The target was a carboxymuconolactone decarboxylase family protein from Paracoccus laeviglucosivorans.

Target sequence: MGRFAKERNDYLSSPDMIALTLGRIVALHLSRNMEVSHYHIRARLGSIIDQEPGHVPVAVSKEMAIAAMAHLNRCPG

Starting minibinder sequence: SSEEAIELILFGVLIVLRRNEASREETYRLFTKVFRQLVGDKYSPDEIAAEFSRLRERVREFARREARR

Predicted complex (target, then binder):
């Protein structure tokens, strides 16, 4: 279980998969005429992680959102 | 860097718009809109177009890798 969970987390943390997750959030915001900024993207990720009711992009799981948030937290600036 | 995060976001947007079969014109319009919302208006249209072209090629490479998996 731990080895498979680590391998899955490594896959979800790859730059390409994080890009897909972030792109899905932006696409949702564009489709709903919602703001696109670092702040709003982080807020959406947090809402998905906490499973809050609201706008959730198609095919973005809690795990994917955690990986994307972790990556953004490692980006200076 | 913040530049790296911005490129990753823009790359992801292009992947999703391609999968949604957006036209090239619609994709460029939305790319420009997102670009300016993330970095402001300090870049010229030529600089935005150059980044768009560069990232579109990366999206084609990504699609080729996914097709081989």
């Amino acid at each position: 279980m731990g080895r498979f969970a680590k391998e899955r987390n490594d896959y979800l943390s790859s730059p390409d998969m994080i890009a897909l997750t972030l792109g899905r959030i932006v696409a949702l915001h564009l489709s709903r005429n919602m703001e696109v900024s670092h702040y709003h993207i982080r807020a959406r990720l947090g809402s998905i992680i906490d499973q809050e009711p609201g706008h959730v992009p198609v095919a973005v799981s809690k795990e994917m959102a955690i990986a994307a948030m972790a990556h953004l937290n490692r980006c200076p600036g | 860097s913040s530049e790296e995060a911005i490129e990753l976001i823009l790359f992801g947007v292009l992947i999703v718009l391609r999968r949604n079969e957006a036209s090239r014109e619609e994709t460029y319009r939305l790319f420009t809109k997102v670009f300016r919302q993330l970095v402001g208006d300090k870049y010229s249209p030529d600089e935005i177009a150059a980044e768009f072209s560069r990232l579109r090629e990366r999206v084609r490479e990504f699609a080729r890798r996914e097709a081989r998996r």

All structures and outcomes here came from predictions of the interface, not from measurements of binding.

The first variant combined I15F and L30A. Binder Ile15, in helix 1, had grazed target Leu20, and binder Leu30, in helix 2, had grazed target Leu30. The predicted loss was large, and the starting design remained the parent. No reliable complex emerged, and such light contacts did not explain why, although removing a leucine may have weakened the binder's own packing.

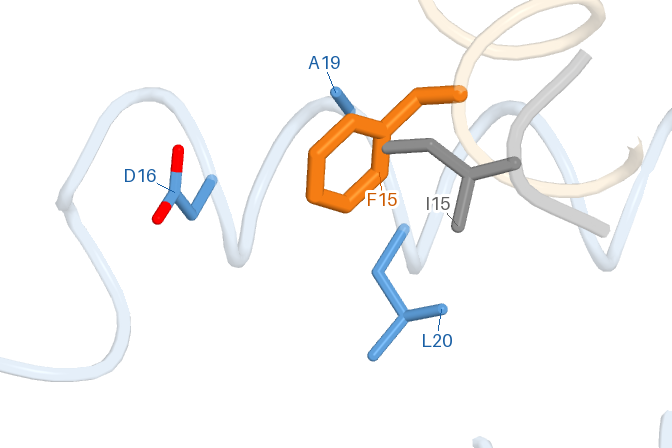
I15F near target Asp16, Ala19 and Leu20, with the old side chain gray, the new one orange and target residues blue. Only one of the repeated predictions is pictured each time, with dashes for its possible hydrogen bonds; the text counts only contacts that most of the models share.

L38K, F62W and R69Q came next. Binder Leu38 had rested against target Val36 and Ser37, Phe62 in helix 3 against target Asp16, and the terminal Arg69 lightly against target Tyr11. The calculation strongly disfavored the variant, and it was dropped. Its placement was uncertain; a charge in place of leucine or the bulk of tryptophan could have been responsible.

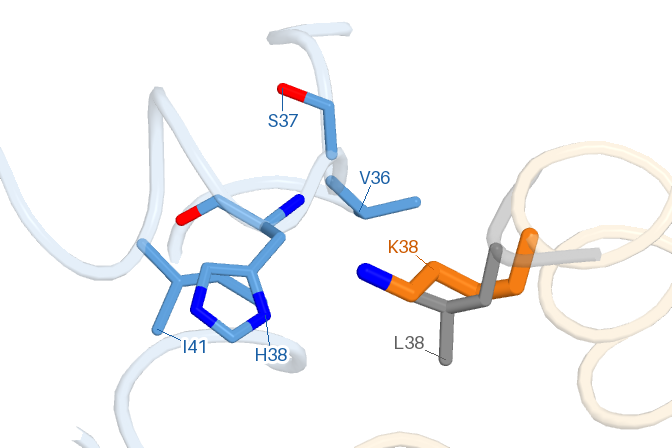
L38K beside target Val36, Ser37, His38 and Ile41.

L8T was paired with V59A. In helix 1, binder Leu8 had packed against target Ile18, Ala19, Leu22 and His71, while binder Val59 had no lasting target contact. Predicted affinity increased, and this variant became the parent. Thr8 kept the contact with target Ala19 and hydrogen-bonded to His71. A smaller side chain may have let the helix sit closer, though V59A could also have contributed.

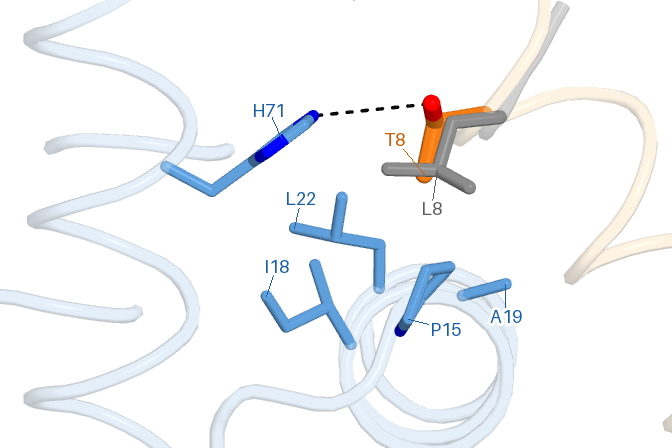
L8T among target Ile18, Ala19, Leu22 and His71.

A5N and I15R both altered helix 1, where binder Ala5 had leaned on target Cys75 and Ile15 had brushed target Leu20. Predicted affinity was essentially unchanged, so the parent stayed. Asn5 reached target Leu72 and hydrogen-bonded to the Cys75 backbone, and Arg15 bonded to the target Asp16 backbone. Losses elsewhere, including binder Thr8's hydrogen bond and binder Arg65's salt bridge, may have offset these additions.

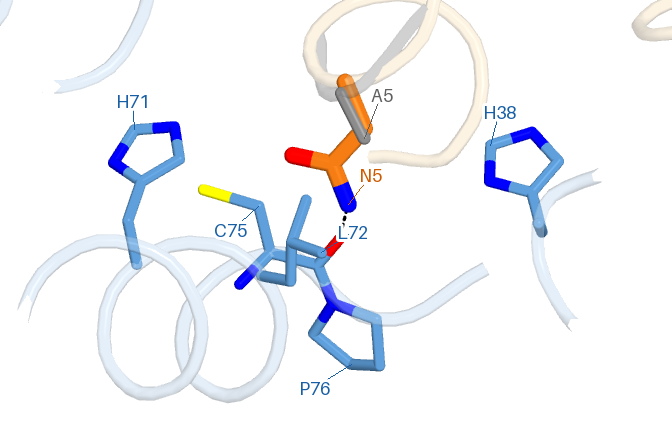
A5N near target His71, Leu72 and Cys75.

The next variant carried I6Y, L38T and R65K. Binder Ile6 had contacted target His38, Leu38 had contacted target Ser37, and Arg65 had formed a salt bridge with target Asp16. It was predicted to bind worse and was set aside. Tyr6 still lay against the histidine, but Thr38 only skimmed the target and Lys65 lost the salt bridge. Tyrosine's bulk, or threonine's poor fit in a helix, may have mattered; neither was isolated.

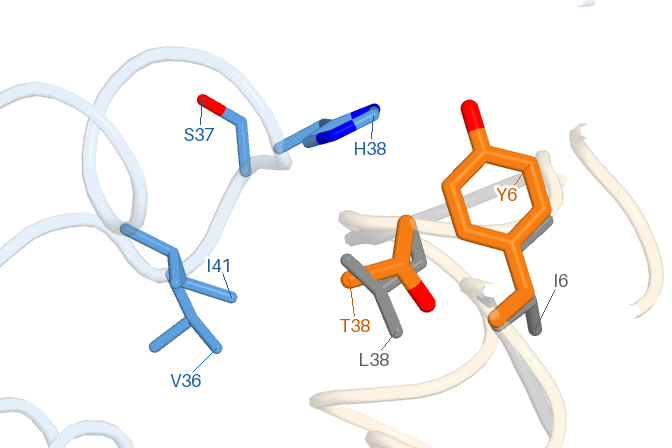
L38T and I6Y around target Val36, Ser37, His38 and Ile41.

S2E, I6T and R19A were introduced together. Binder Ser2 had lightly touched target His38 and the target's C-terminal tail, and Ile6 had packed against the same histidine. Binder Arg19 had lain on target Leu20, close to the like charge of target Arg24. The result was a predicted gain, giving a new parent. Glu2 settled against target His38, Thr6 hydrogen-bonded to it, and Ala19 made no persistent contact. Polar partners for the histidine and relief of charge repulsion were both plausible causes.

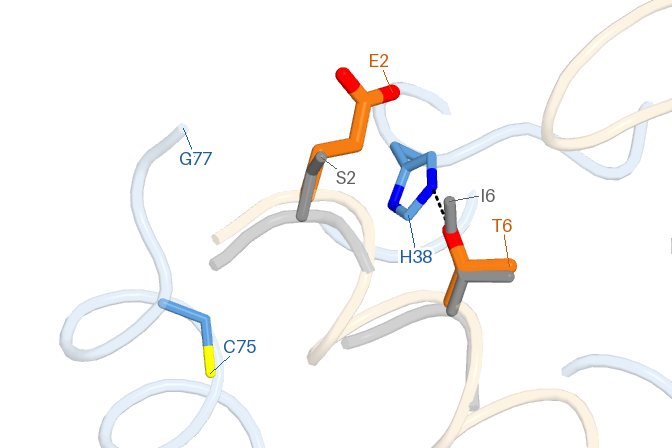
S2E and I6T near target His38, Cys75 and Gly77.

E2Q and R65N removed two binder charges: Glu2, which had rested on target His38, and Arg65, which had paired with target Asp16. The calculation had no clear preference, and the parent was retained. Gln2 kept the histidine contact and made a backbone hydrogen bond with target Cys75, while Asn65 lost touch with the target. Neither charge appeared essential.

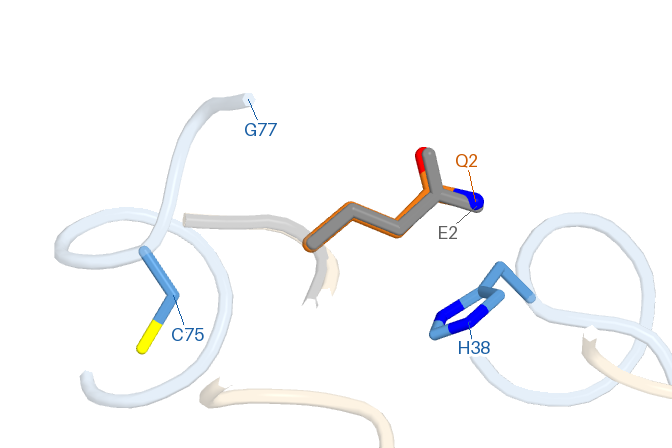
E2Q near target His38, Cys75 and Gly77.

A5D, G12S and Q37M followed. Binder Ala5 had grazed target His38, Leu72 and Cys75; Gly12 had sat near target Ala19, Leu20 and Gly23; and Gln37 had packed against target Val36. Predicted affinity fell sharply, and the variant was discarded. No trustworthy binding mode was found. Glycine lets helices approach closely, so even serine might have crowded this spot, but the other mutations could not be excluded.

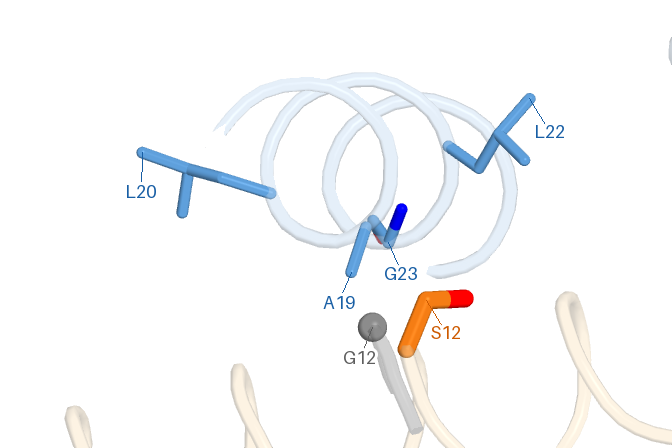
G12S facing target Ala19, Leu20, Leu22 and Gly23.

Another variant combined E4R, V16A and R65E. Binder Glu4 had brushed target Cys75, Val16 had covered target Gly23 and Arg24, and Arg65 had bridged to target Asp16. A predicted loss left the parent in place. Arg4 packed against the cysteine, Ala16 kept valine's partners, and Glu65 made no stable contact. Alanine probably buried less surface, and glutamate may have been repelled by the target's aspartate.

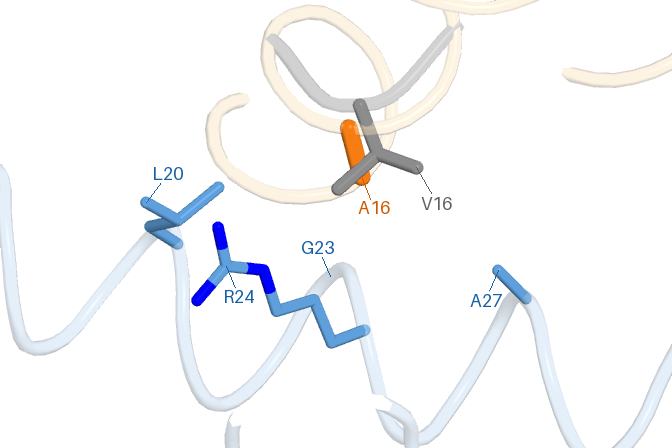
V16A opposite target Leu20, Gly23, Arg24 and Ala27.

E2S, T8A and V13I all fell in helix 1. Binder Glu2 had touched target His38, Thr8 had packed against target Ala19 and Leu22, and Val13 against target Val26. The variant was predicted to bind about as well as the parent, which was kept. Ser2 and Ala8 made only faint contacts, whereas Ile13 spread across target Val26, Ala27 and Leu30. Either the added packing compensated or the shortened side chains had contributed little.

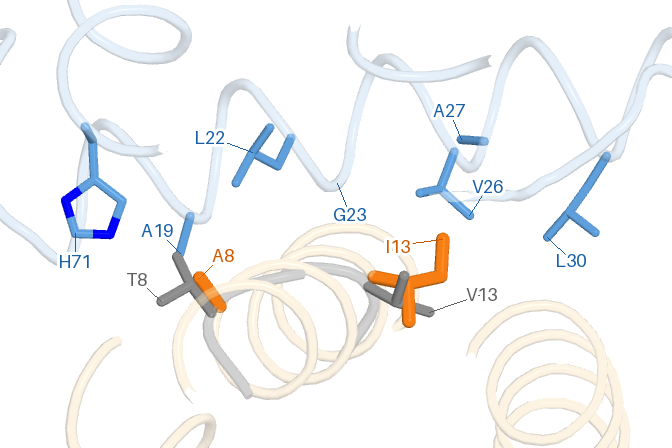
V13I and T8A along target Ala19, Leu22, Val26, Ala27, Leu30 and His71.

F11Y was tried with A63L. Binder Phe11 had lain against target Ala19, and Ala63 in helix 3 had no regular target contact. The calculation favored this variant, and it took over as parent. Tyr11 kept the alanine contact and both packed against and hydrogen-bonded to target Asp16, although binder Lys33 lost contact with target Leu30. A hydroxyl reaching the carboxylate seemed the likeliest benefit, but Leu63 might have helped indirectly through the fold.

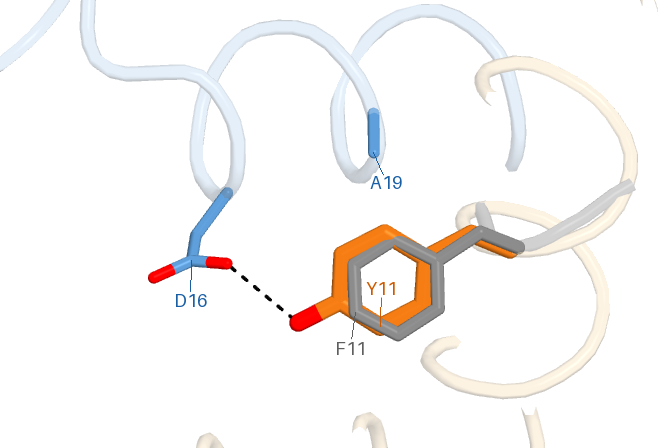
F11Y beside target Asp16 and Ala19.

E3R, R24E and T27A changed three binder residues in helices 1 and 2, none of which had consistently touched the target. Predicted affinity held level, and the parent stood. The replacements also stayed clear of the target, which probably explained why two charge reversals mattered so little.

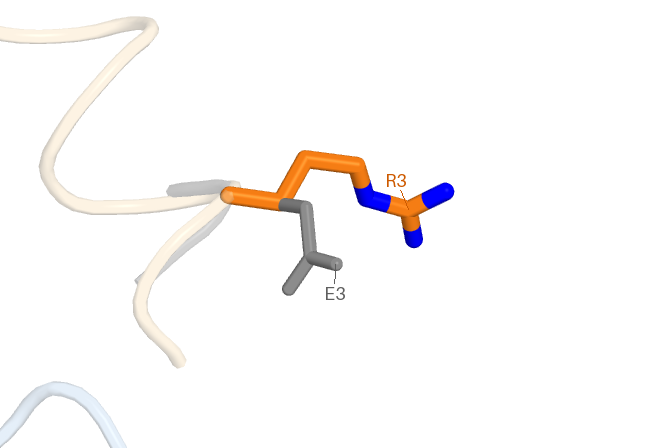
E3R, with no target residue near enough to draw.

V16P, F62V and R65Q were then combined. Binder Val16 had packed against target Gly23 and Arg24, while Phe62 had rested on target Asp16 and Arg65 had formed a salt bridge with it. This variant was predicted to bind far worse and was rejected. It could not be positioned reliably. Proline lacks the amide hydrogen needed within a helix and may have distorted helix 1, though losing the aromatic ring could also have hurt.

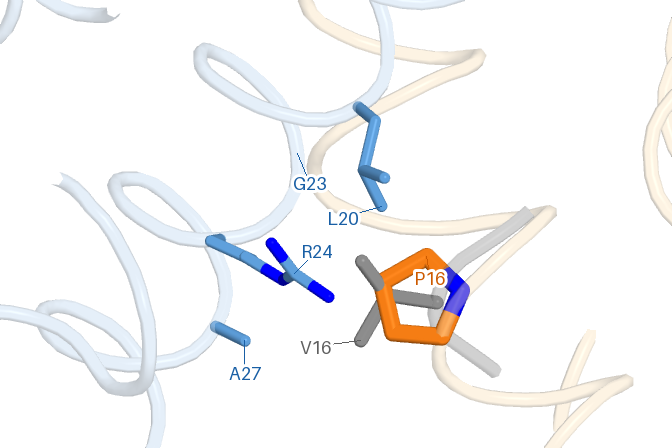
V16P, laid onto the parent's pose, near target Leu20, Gly23, Arg24 and Ala27.

Y11F and R65Y altered two partners of target Asp16: binder Tyr11, which had hydrogen-bonded to it, and Arg65, which had paired with its charge. Predicted affinity decreased, so the parent was kept. Phe11 still packed against target Asp16 and Ala19 but could not form the bond, Tyr65 made no lasting contact, and binder Arg69 stopped packing against target Tyr11. Since asparagine had been tolerated at 65, the missing hydroxyl was the stronger suspect.

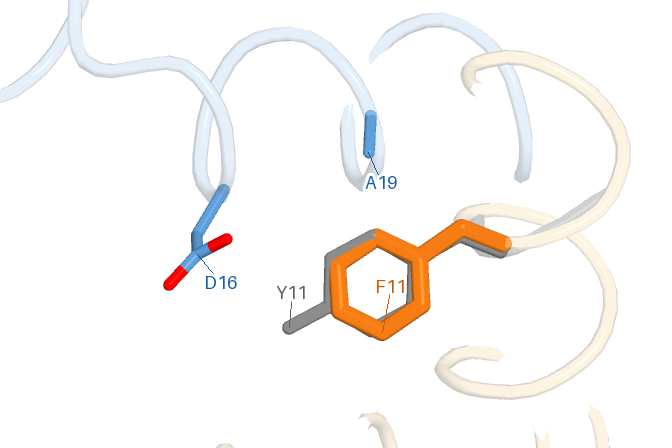
Y11F beside target Asp16 and Ala19.

V13L accompanied R64E. Binder Val13 had contacted target Val26, and Arg64 had no steady partner on the target. There was no appreciable predicted change, and neither mutation was adopted. Leu13 met the same valine and Glu64 stayed off the interface, suggesting that position 13 accepted several aliphatic shapes.

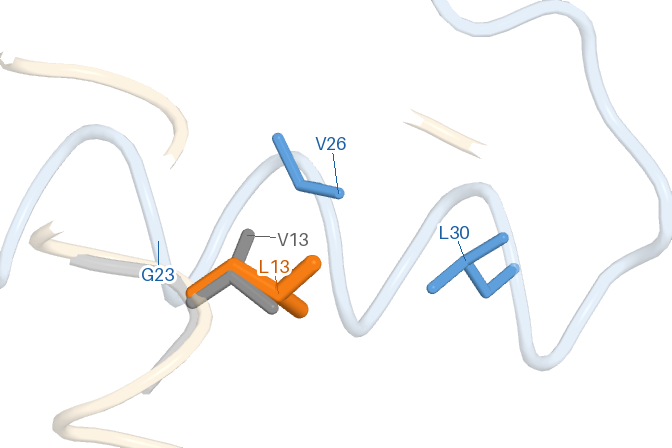
V13L near target Gly23, Val26 and Leu30.

E2N and L38S were made together. Binder Glu2 had packed against target His38, and Leu38 against target Ser37 and His38. The prediction matched that of the parent, which stayed. Asn2 hydrogen-bonded to the histidine, while Ser38 made only glancing contacts. Added packing elsewhere, including binder Ile9 against target His38, may have made up for the leucine.

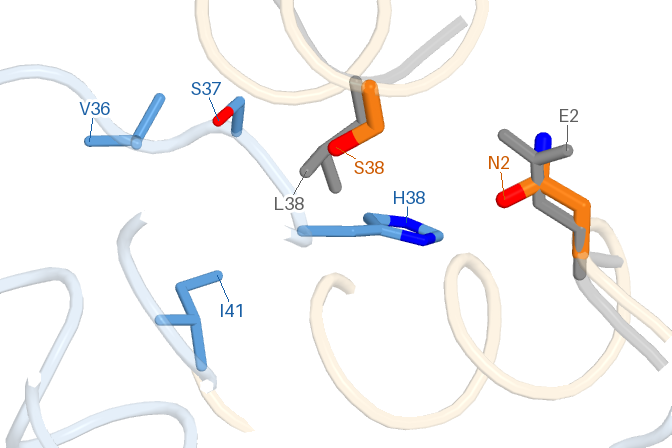
L38S and E2N around target Val36, Ser37, His38 and Ile41.

V13I returned, this time with L38P. Binder Val13 had rested on target Val26, and Leu38 in helix 2 on target Ser37 and His38. A large predicted loss ruled the variant out. No dependable complex was obtained. Because Ile13 and a small residue at 38 had each been tolerated, disruption of helix 2 by proline was the likely cause.

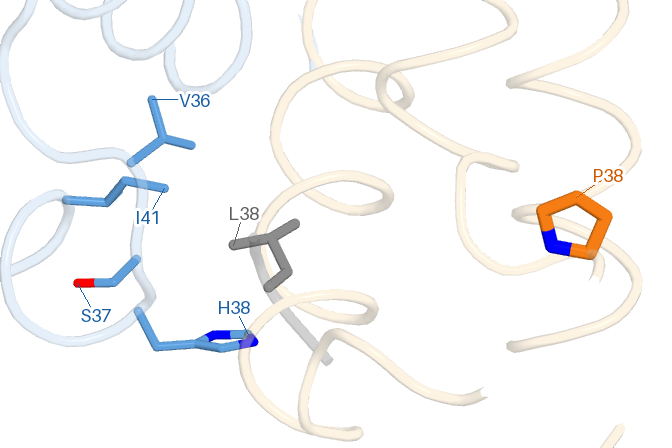
L38P, laid onto the parent's pose, near target Val36, Ser37, His38 and Ile41.

L38F was paired with R65Q. Binder Leu38 had contacted target Ser37 and His38, and Arg65 had bridged to target Asp16. The calculation scarcely distinguished the variant from the parent, so it was not kept. Phe38 extended to target Val36 and Ile41, but binder Val34 and Gln37 lost packing against target Val26 and Val36, respectively, and Gln65 made no stable contact. The ring appeared to trade one set of contacts for another.

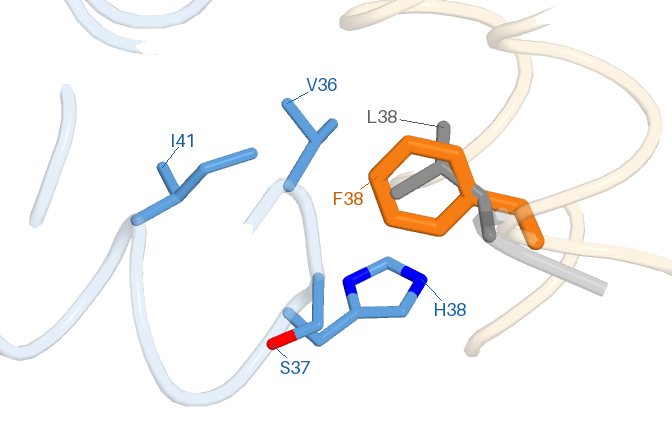
L38F against target Val36, Ser37, His38 and Ile41.

The best design overall was the parent established by F11Y and A63L, which also carried S2E, I6T, L8T, R19A and V59A. It had a confidently modelled interface and was predicted to bind far better than the starting design.

Final sequence: SEEEATETILYGVLIVLRANEASREETYRLFTKVFRQLVGDKYSPDEIAAEFSRLRERAREFLRREARR

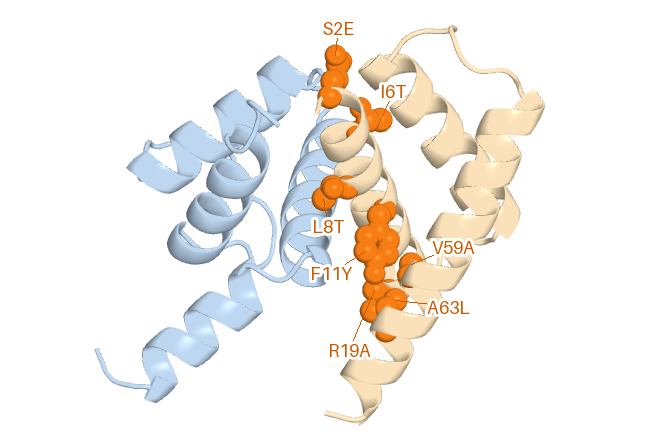
The final complex, with the target pale blue, the binder pale orange and side chains that differ from the start shown as orange spheres.

Against this target, the predictions favored an intact helix 1 with a nonpolar center and polar partners around it, although no mutation was tested alone. In the center, binder Ile9 covered target Leu22 and Ile41, valine, isoleucine or leucine at 13 met target Val26, and Val16 lay over target Gly23 and Arg24. Binder Val34 added packing against target Val26 and Leu30. Around this core, the favored designs had Thr6 bonding to target His38, a small residue at 8 near target His71, and Tyr11 bonding to target Asp16. Binder Arg58, Phe62 and Arg65 also surrounded that aspartate, though the Arg65 salt bridge appeared dispensable. Binder position 2 accepted several polar residues, and position 38 accepted leucine, serine or phenylalanine.

The predictions argued most clearly against proline in the contacting helices. More tentatively, they discouraged enlarging binder Gly12, shrinking Val16, replacing Phe62, putting lysine at 38, and placing like charges near target Arg24 or Asp16.